The target is a bacterial corrinoid adenosyltransferase.

Target sequence: MRTFNKKGDQGETSLLYGGRVPKSSPRPQAYGVVDEAMSALGLARALATKPRVKEMALQVEKELSTLCAELATDGDHYAQLKAHDWIITEEMVNRLESWIDELEARTEMPKEFVLPGATVASGALDLARSIIRRAERQTVVLWRRKMIHNQHTLSYLNRAADLVFTMARYEESGH

Starting minibinder: MVNEDKSFDALLEFLEDIVSYLEKTEDDEEALEIAKEVIEEAKELSKGEKPDAYAIMYSFLRRIQ

Predicted structure:
């Protein structure tokens, strides 16, 4: 299979159930940043030294893939997406919260302001965190335009940034 | 979804649903061609260890962009 097919060379892209939209339109802008966040988190996962950080990063990548599909789905097809359970759920958000609690129990959280870069791995995690925040801003655009109706997508991205912050602190702790 | 990864079979069922819709509407041949390619590749690879469902979906999303 070839890596490329040239079908996007005219500045348009397909949504999940088809239909051509400009690459600059709100849906591609949002799921494009989610894709970027997945890539940054993948880099962080490859660099991470703590097994638990690798496990959490991988699971968040899978859930961000679910989110990409959800944001790439036009409102007319949301019921079909939901029928296949390919949406962000409240349980997914709750899991991120429980993981934050888990890592905080293992980590002395900073008493002062933190700058990224204590280690290569924690720096990569902080980069992924900032990209997740940008993905959140683009998803808010979809929400405000009434292009999505699942508020758990917003909660997920917000909480994922909190988790990745905590992962970075855990990764750089306890030599 | 409570801590369980999507199965390979569930993902294929989802992609086949997408293909069925695209065949019916006939207005996005690019997406249809890509969906069929992804399904064929996934089925061929599944003769060994079944590919990860999220990796398959990610591949589809990347290719239709």

Every structure and outcome here is computed, so a verdict on binding describes a predicted interface that no experiment has checked.

## Two aromatics and two charges

What happens when the binder takes Phe14 to Thr, Glu41 to Met, Tyr54 to Gln and Arg63 to Ile? Predicted affinity decreases, and the starting design remains the parent sequence, the best so far on which each variant is built.

Phe14 rests against the target's Tyr17, Leu81, His84 and Trp86, whereas the small Thr only grazes that patch and misses Trp86. Gln54 loses Trp86 too, while Met41 and Ile63 still lie against the target's Met1. Poorer cover of Trp86 is a plausible cause, though no mutation is isolated.

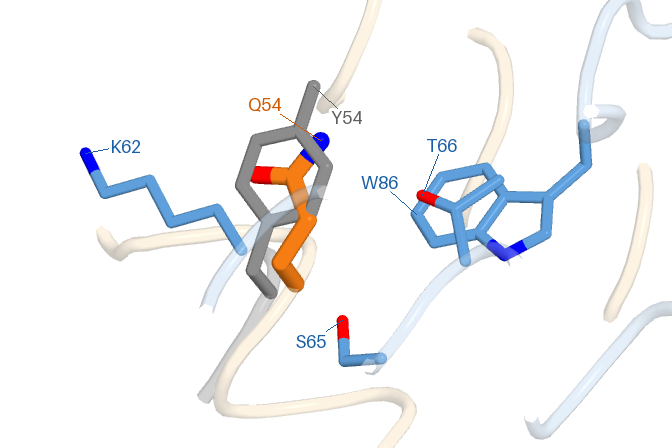
Tyr54 to Gln near the target's Lys62, Ser65, Thr66 and Trp86, with the old side chain gray, the new one orange and target residues blue. Throughout, dashed lines are the polar contacts of just the one model drawn; the discussion ignores those that don't recur across predictions.

## Methionines and positive charges

How does the binder fare with Glu30 to Met, Tyr54 to Lys, Tyr58 to Arg and Phe60 to Met? It is far less likely to bind, by the model, which cannot place it reliably.

Only the old contacts offer clues. Glu30 forms a salt bridge with the target's Arg20, and the three rings lie against its Trp86, Met38 and Leu16, respectively. Lys54 would also bring a positive charge near the target's Lys62. Any of these changes could contribute.

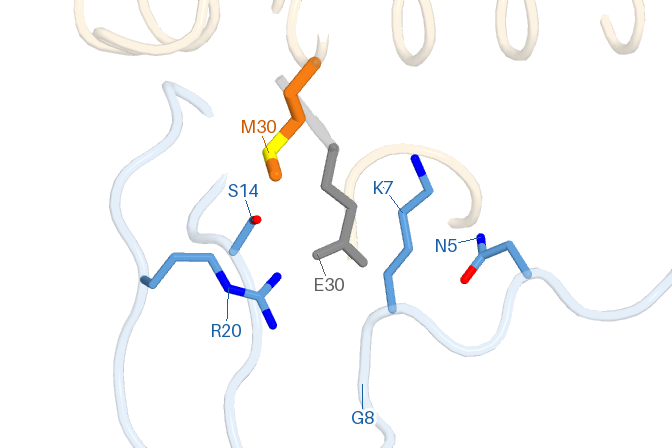
Glu30 to Met near the target's Lys7 and Arg20, with the variant laid onto the parent's pose.

## Around the rim

What about Asn3 to Tyr, Leu22 to Met, Glu30 to Leu and Arg62 to Trp? This variant scores far below the parent sequence and has no dependable pose.

Leu30 cannot keep the salt bridge to the target's Arg20, but the other replaced residues only brush the target. The contacts do little to explain so large a drop.

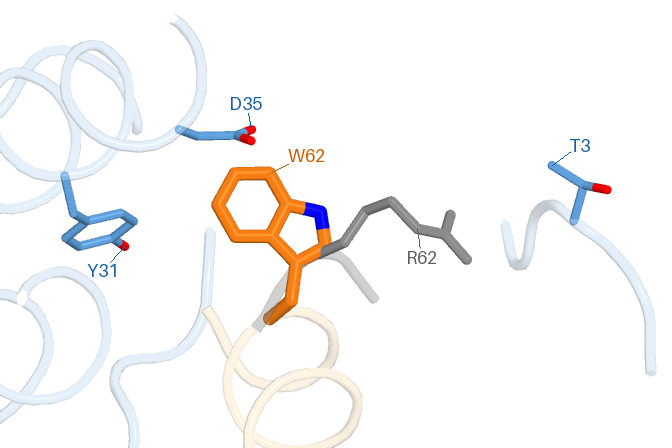
Arg62 to Trp near the target's Thr3, Tyr31 and Asp35, with the variant laid onto the parent's pose.

## Threonine in the first helix

Does Tyr21 to Thr make a difference? Predicted affinity increases, and this variant becomes the parent sequence.

Tyr21 leans on the target's Tyr17 and His77 and hydrogen bonds to the latter. Thr keeps the Tyr17 contact but bonds to the target's Gln80, as the binder's Asp17 now does too. A short polar side chain may let this helix settle more comfortably beside Gln80.

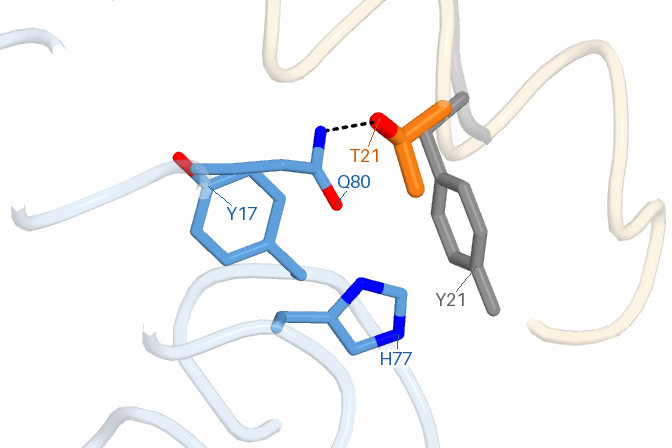
Tyr21 to Thr with the target's Tyr17, His77 and Gln80.

## A ring in the opening loop

What does Lys6 to Tyr do alone? It is expected to hurt badly, and the model finds no convincing placement.

Lys6 lies along the target's Asp85 and Trp86 and hydrogen bonds to the Asp85 backbone. With no new contacts to compare, it is unclear why Tyr fares so poorly in this sequence.

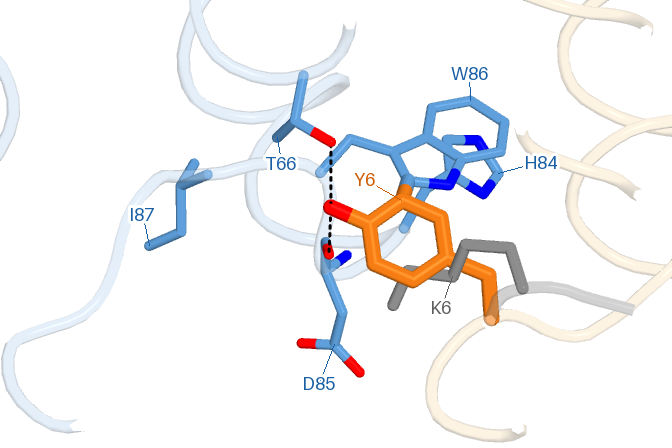
Lys6 to Tyr near the target's Thr66, Asp85 and Trp86.

## Shorter polar side chains

Do Glu13 to Asp, Glu30 to Asp and Lys36 to Gln shift anything? Predicted affinity holds steady, so the parent sequence stays.

Asp30 adds a salt bridge to the target's Lys7, a natural partner for an acid, without evident benefit. Position 13 still just skims the target's His84, and position 36 makes no lasting contact.

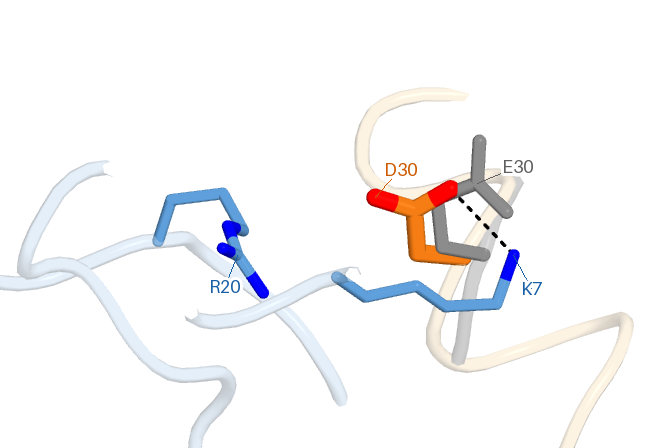
Glu30 to Asp with the target's Lys7 and Arg20.

## One ring for another

How does Tyr54 to His compare? It scores level with the parent sequence and is not kept.

His preserves the packing against the target's Lys62 and Trp86, and adds hydrogen bonds to Ser65 and the Lys62 backbone. Either ring seems to serve this partly polar spot.

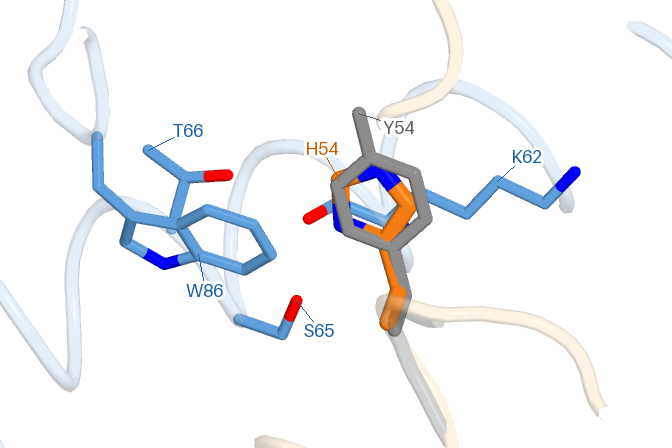
Tyr54 to His with the target's Lys62, Ser65, Thr66 and Trp86.

## Leucines and glutamates

What follows from Phe14 to Leu, Asp17 to Glu, Phe60 to Leu and Arg62 to Glu? The variant is about as likely to bind, by the model, and the parent sequence is unchanged.

Leu14 gives up the target's Leu16 but still covers Leu81, His84 and Trp86, and Leu60 retains Leu16, suggesting that neither site requires a ring. Glu17 hydrogen bonds to the target's Tyr17 and His84. Glu62 sits near the target's like-charged Asp35, though any cost is hidden in the combination.

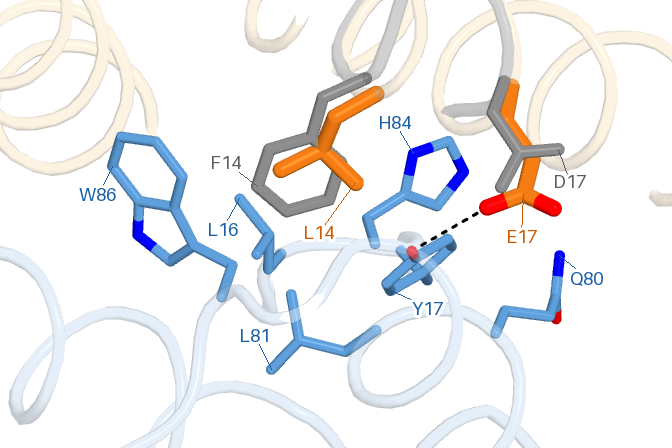
Phe14 to Leu and Asp17 to Glu near the target's Tyr17, Gln80, Leu81, His84 and Trp86.

## A pair of tryptophans

Where do Val2 to Trp, Lys6 to Val and Glu30 to Trp leave the design? Predicted affinity is essentially unchanged, and none is carried forward.

Trp30 spreads over the target's Asn5, Lys7 and Arg20, while Trp2 hardly reaches the surface. Val6 keeps the target's Trp86 but loses Asp85. Gains and losses may cancel, and position 30 evidently tolerates an uncharged residue here.

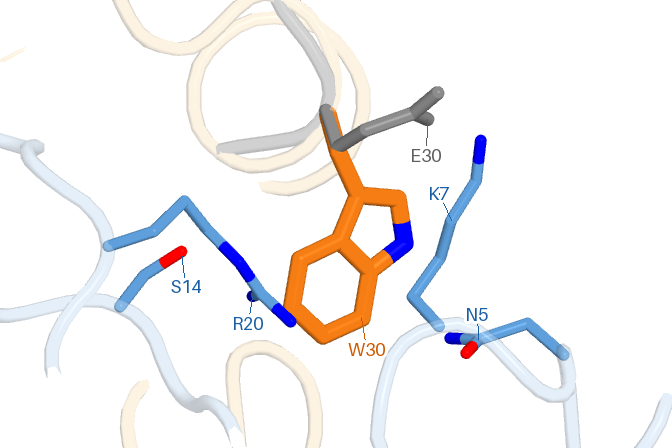
Glu30 to Trp with the target's Asn5, Lys7, Ser14 and Arg20.

## Near the N-terminus

Does Val2 to Ser matter? It is expected neither to help nor to hurt, and Val stays.

Val2 only grazes the target's Glu91 and Arg95. Ser2 makes a backbone hydrogen bond with Arg95, but this end of the binder probably contributes little.

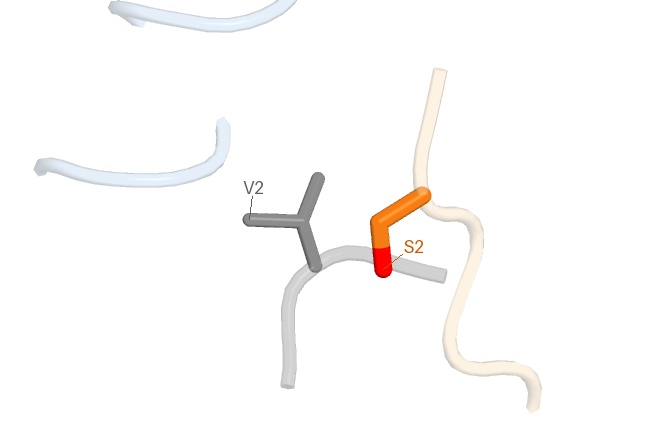
Val2 to Ser, with the old binder laid onto the new pose and no target residue near enough to draw.

## Redistributing bulk

What comes of Phe14 to Trp, Leu22 to Trp and Ile34 to Ala? Predicted affinity decreases sharply, and the variant is set aside.

Trp14 keeps the old packing and hydrogen bonds to the target's Tyr17, while Trp22 extends to the target's Ser14 and Gly18. However, the binder's Thr21 loses Tyr17, and its Glu23 ends up near the target's like-charged Asp76. The large rings may displace the first helix, or Ala34 may weaken the binder's own core. Added contacts need not mean a better fit.

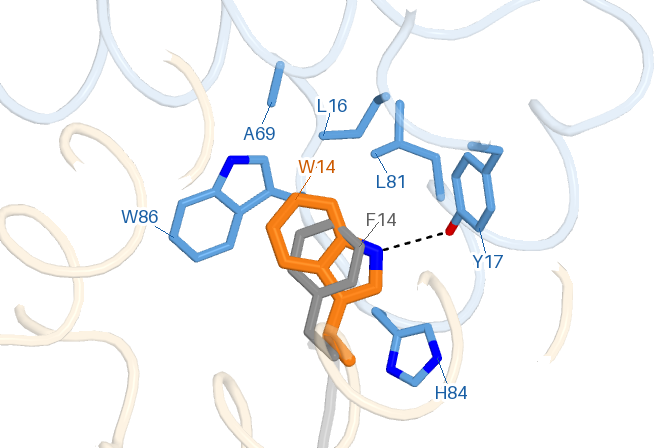
Phe14 to Trp near the target's Leu16, Tyr17, Leu81, His84 and Trp86.

## Glutamine in the third helix

What is the effect of Arg63 to Gln? The variant scores on a par with the parent sequence, which stays.

Both residues lie against the target's Met1 and hydrogen bond to Asn5 through their own backbone. That bond needs no particular side chain, which probably makes the charge dispensable.

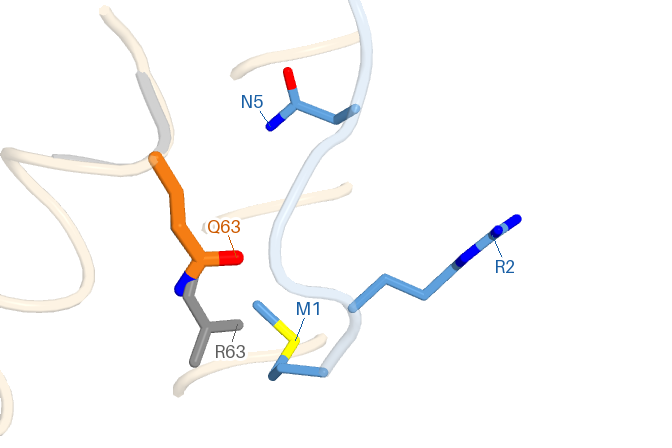
Arg63 to Gln with the target's Met1, Arg2 and Asn5.

## Familiar mutations together

What if Phe14 to Leu, Glu30 to Asp and Tyr54 to His are combined? The result is more likely to bind, by the model, and all three enter the parent sequence.

Leu14 holds the target's Leu81, His84 and Trp86, Asp30 pairs with Lys7, and His54 hydrogen bonds to Thr66 while keeping Lys62 and Trp86. The binder's Ala53 gains Trp86 and its Met57 gains Leu16, while its Lys6 lets go of Asp85. Each mutation has appeared in a neutral variant, so the gain may depend on their combination.

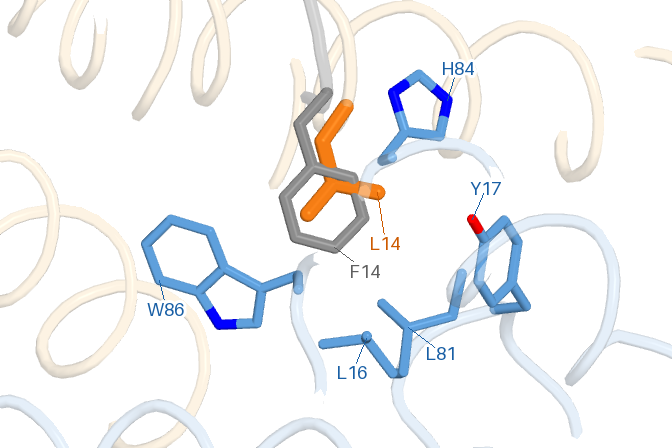
Phe14 to Leu with the target's Leu16, Tyr17, Leu81, His84 and Trp86.

## Loops and helices at once

How do Lys6 to Tyr, Leu11 to Val, Glu26 to Gly and Tyr58 to Met play out? This variant scores above the parent sequence and replaces it.

Lys6 has no stable contact by now, whereas Tyr6 lies against the target's Thr66, Asp85 and Trp86 and bonds to the Asp85 backbone. The same mutation scored far worse earlier, so its effect appears to depend on the surrounding sequence. Val11 keeps Trp86, although His54 loses it, and Gly26 stays off the interface.

Met58 gives up a hydrogen bond to the target's Asp35 and nestles against Met38, Ser65 and Cys68, a plausible home for a flexible nonpolar chain. The binder's Arg62 now forms a salt bridge with Asp35. No single mutation can be given the credit.

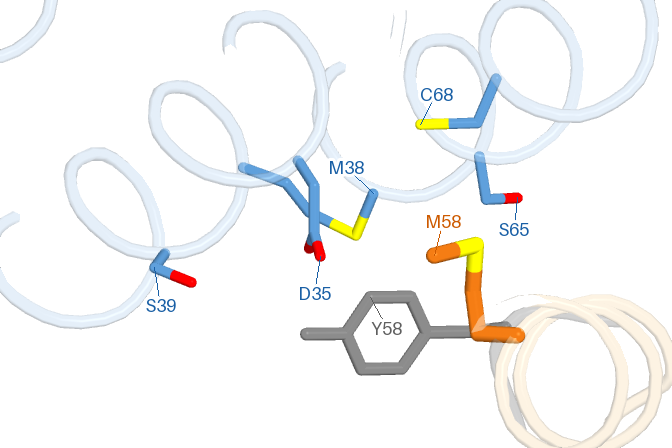
Tyr58 to Met near the target's Asp35, Met38, Ser65 and Cys68.

## A branched side chain

Does Met57 to Ile change the picture? Predicted affinity stays about the same, and Met is retained.

Ile loses the target's Ala69 but still meets Trp86, which may be the more important partner.

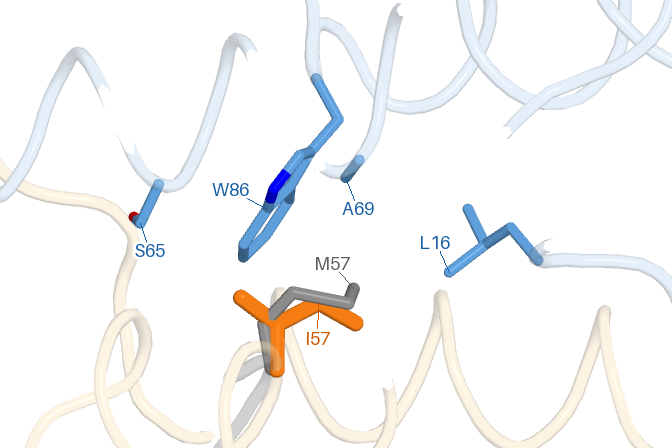
Met57 to Ile with the target's Leu16, Ser65, Ala69 and Trp86.

## Valine in the second helix

What does Glu41 to Val bring? The variant scores alongside the parent sequence and is not adopted.

Glu41 scarcely reaches the target's Met1, whereas Val41 packs against it, joined by the binder's Val38. A chain end is often mobile, which may explain why covering it earns so little.

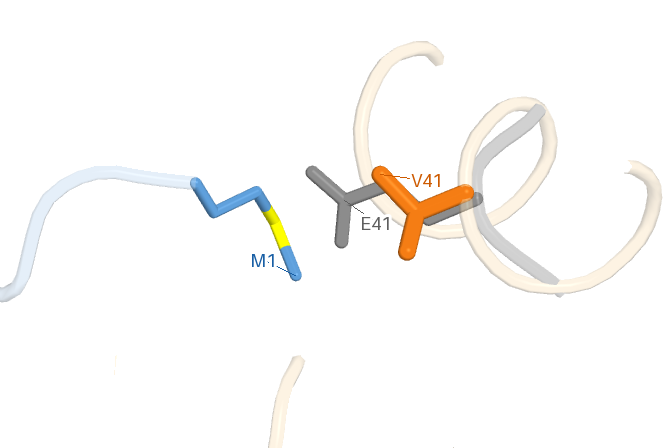
Glu41 to Val with the target's Met1.

## Amides and a tyrosine

What happens with Met1 to Ile, Leu14 to Gln, Ile18 to Tyr and Asp30 to Asn? The binder is much less likely to bind, by the model, and the parent sequence stands.

Polar Gln14 loses the target's Leu81. Tyr18 keeps the target's Leu16 and Tyr17, but the binder's Asp17 and Leu22 both lose their hold on Tyr17, perhaps through crowding. Asn30 trades the Lys7 salt bridge for a hydrogen bond to the target's Asn5, and Ile1 remains peripheral. A disturbed first helix is a reasonable explanation, though unproven.

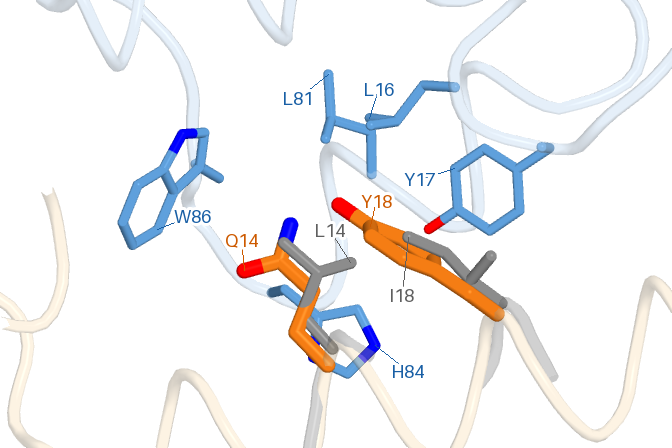
Leu14 to Gln and Ile18 to Tyr near the target's Leu16, Tyr17, Leu81, His84 and Trp86.

## What the predictions favor

The best design carries Lys6 to Tyr, Leu11 to Val, Phe14 to Leu, Tyr21 to Thr, Glu26 to Gly, Glu30 to Asp, Tyr54 to His and Tyr58 to Met. It scores far above the start, with a confidently predicted interface.

Final sequence: MVNEDYSFDAVLELLEDIVSTLEKTGDDEDALEIAKEVIEEAKELSKGEKPDAHAIMMSFLRRIQ

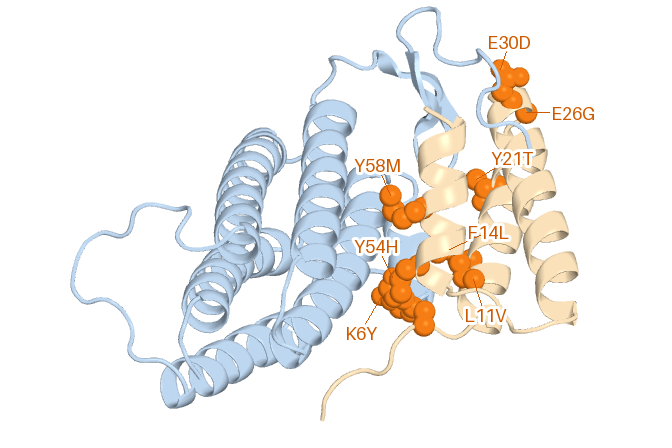
The final complex, with the target pale blue, the binder pale orange and side chains that differ from the start as orange spheres.

The predictions favor nonpolar cover for the target's Trp86, Leu81 and Leu16. Binder positions 11, 14, 18, 57, 60 and 61 supply it, joined by Tyr6 in the final context. Position 14 suits Leu or Phe, and Met58 fits beside the target's Met38 and Cys68.

Around that core, the model favors well-placed polar groups: short Thr21 and Asp17 by the target's Gln80, and His54 by its Lys62 and Ser65. The best design also sets Asp5 and Asp52 against the target's Lys62, Asp30 against Lys7 and Arg62 against Asp35, though none is shown to be essential. The binder's Asp28 and Ile64 hydrogen bond around the target's Ser14 and were never varied.

The predictions argue against polar residues at binder position 14, extra bulk at 14, 18 and 22, and replacing the rings at 54 and 58 with positive charges, although each warning comes from combined mutations. They offer little reward for tuning the binder's N-terminus or its contacts with the target's Met1.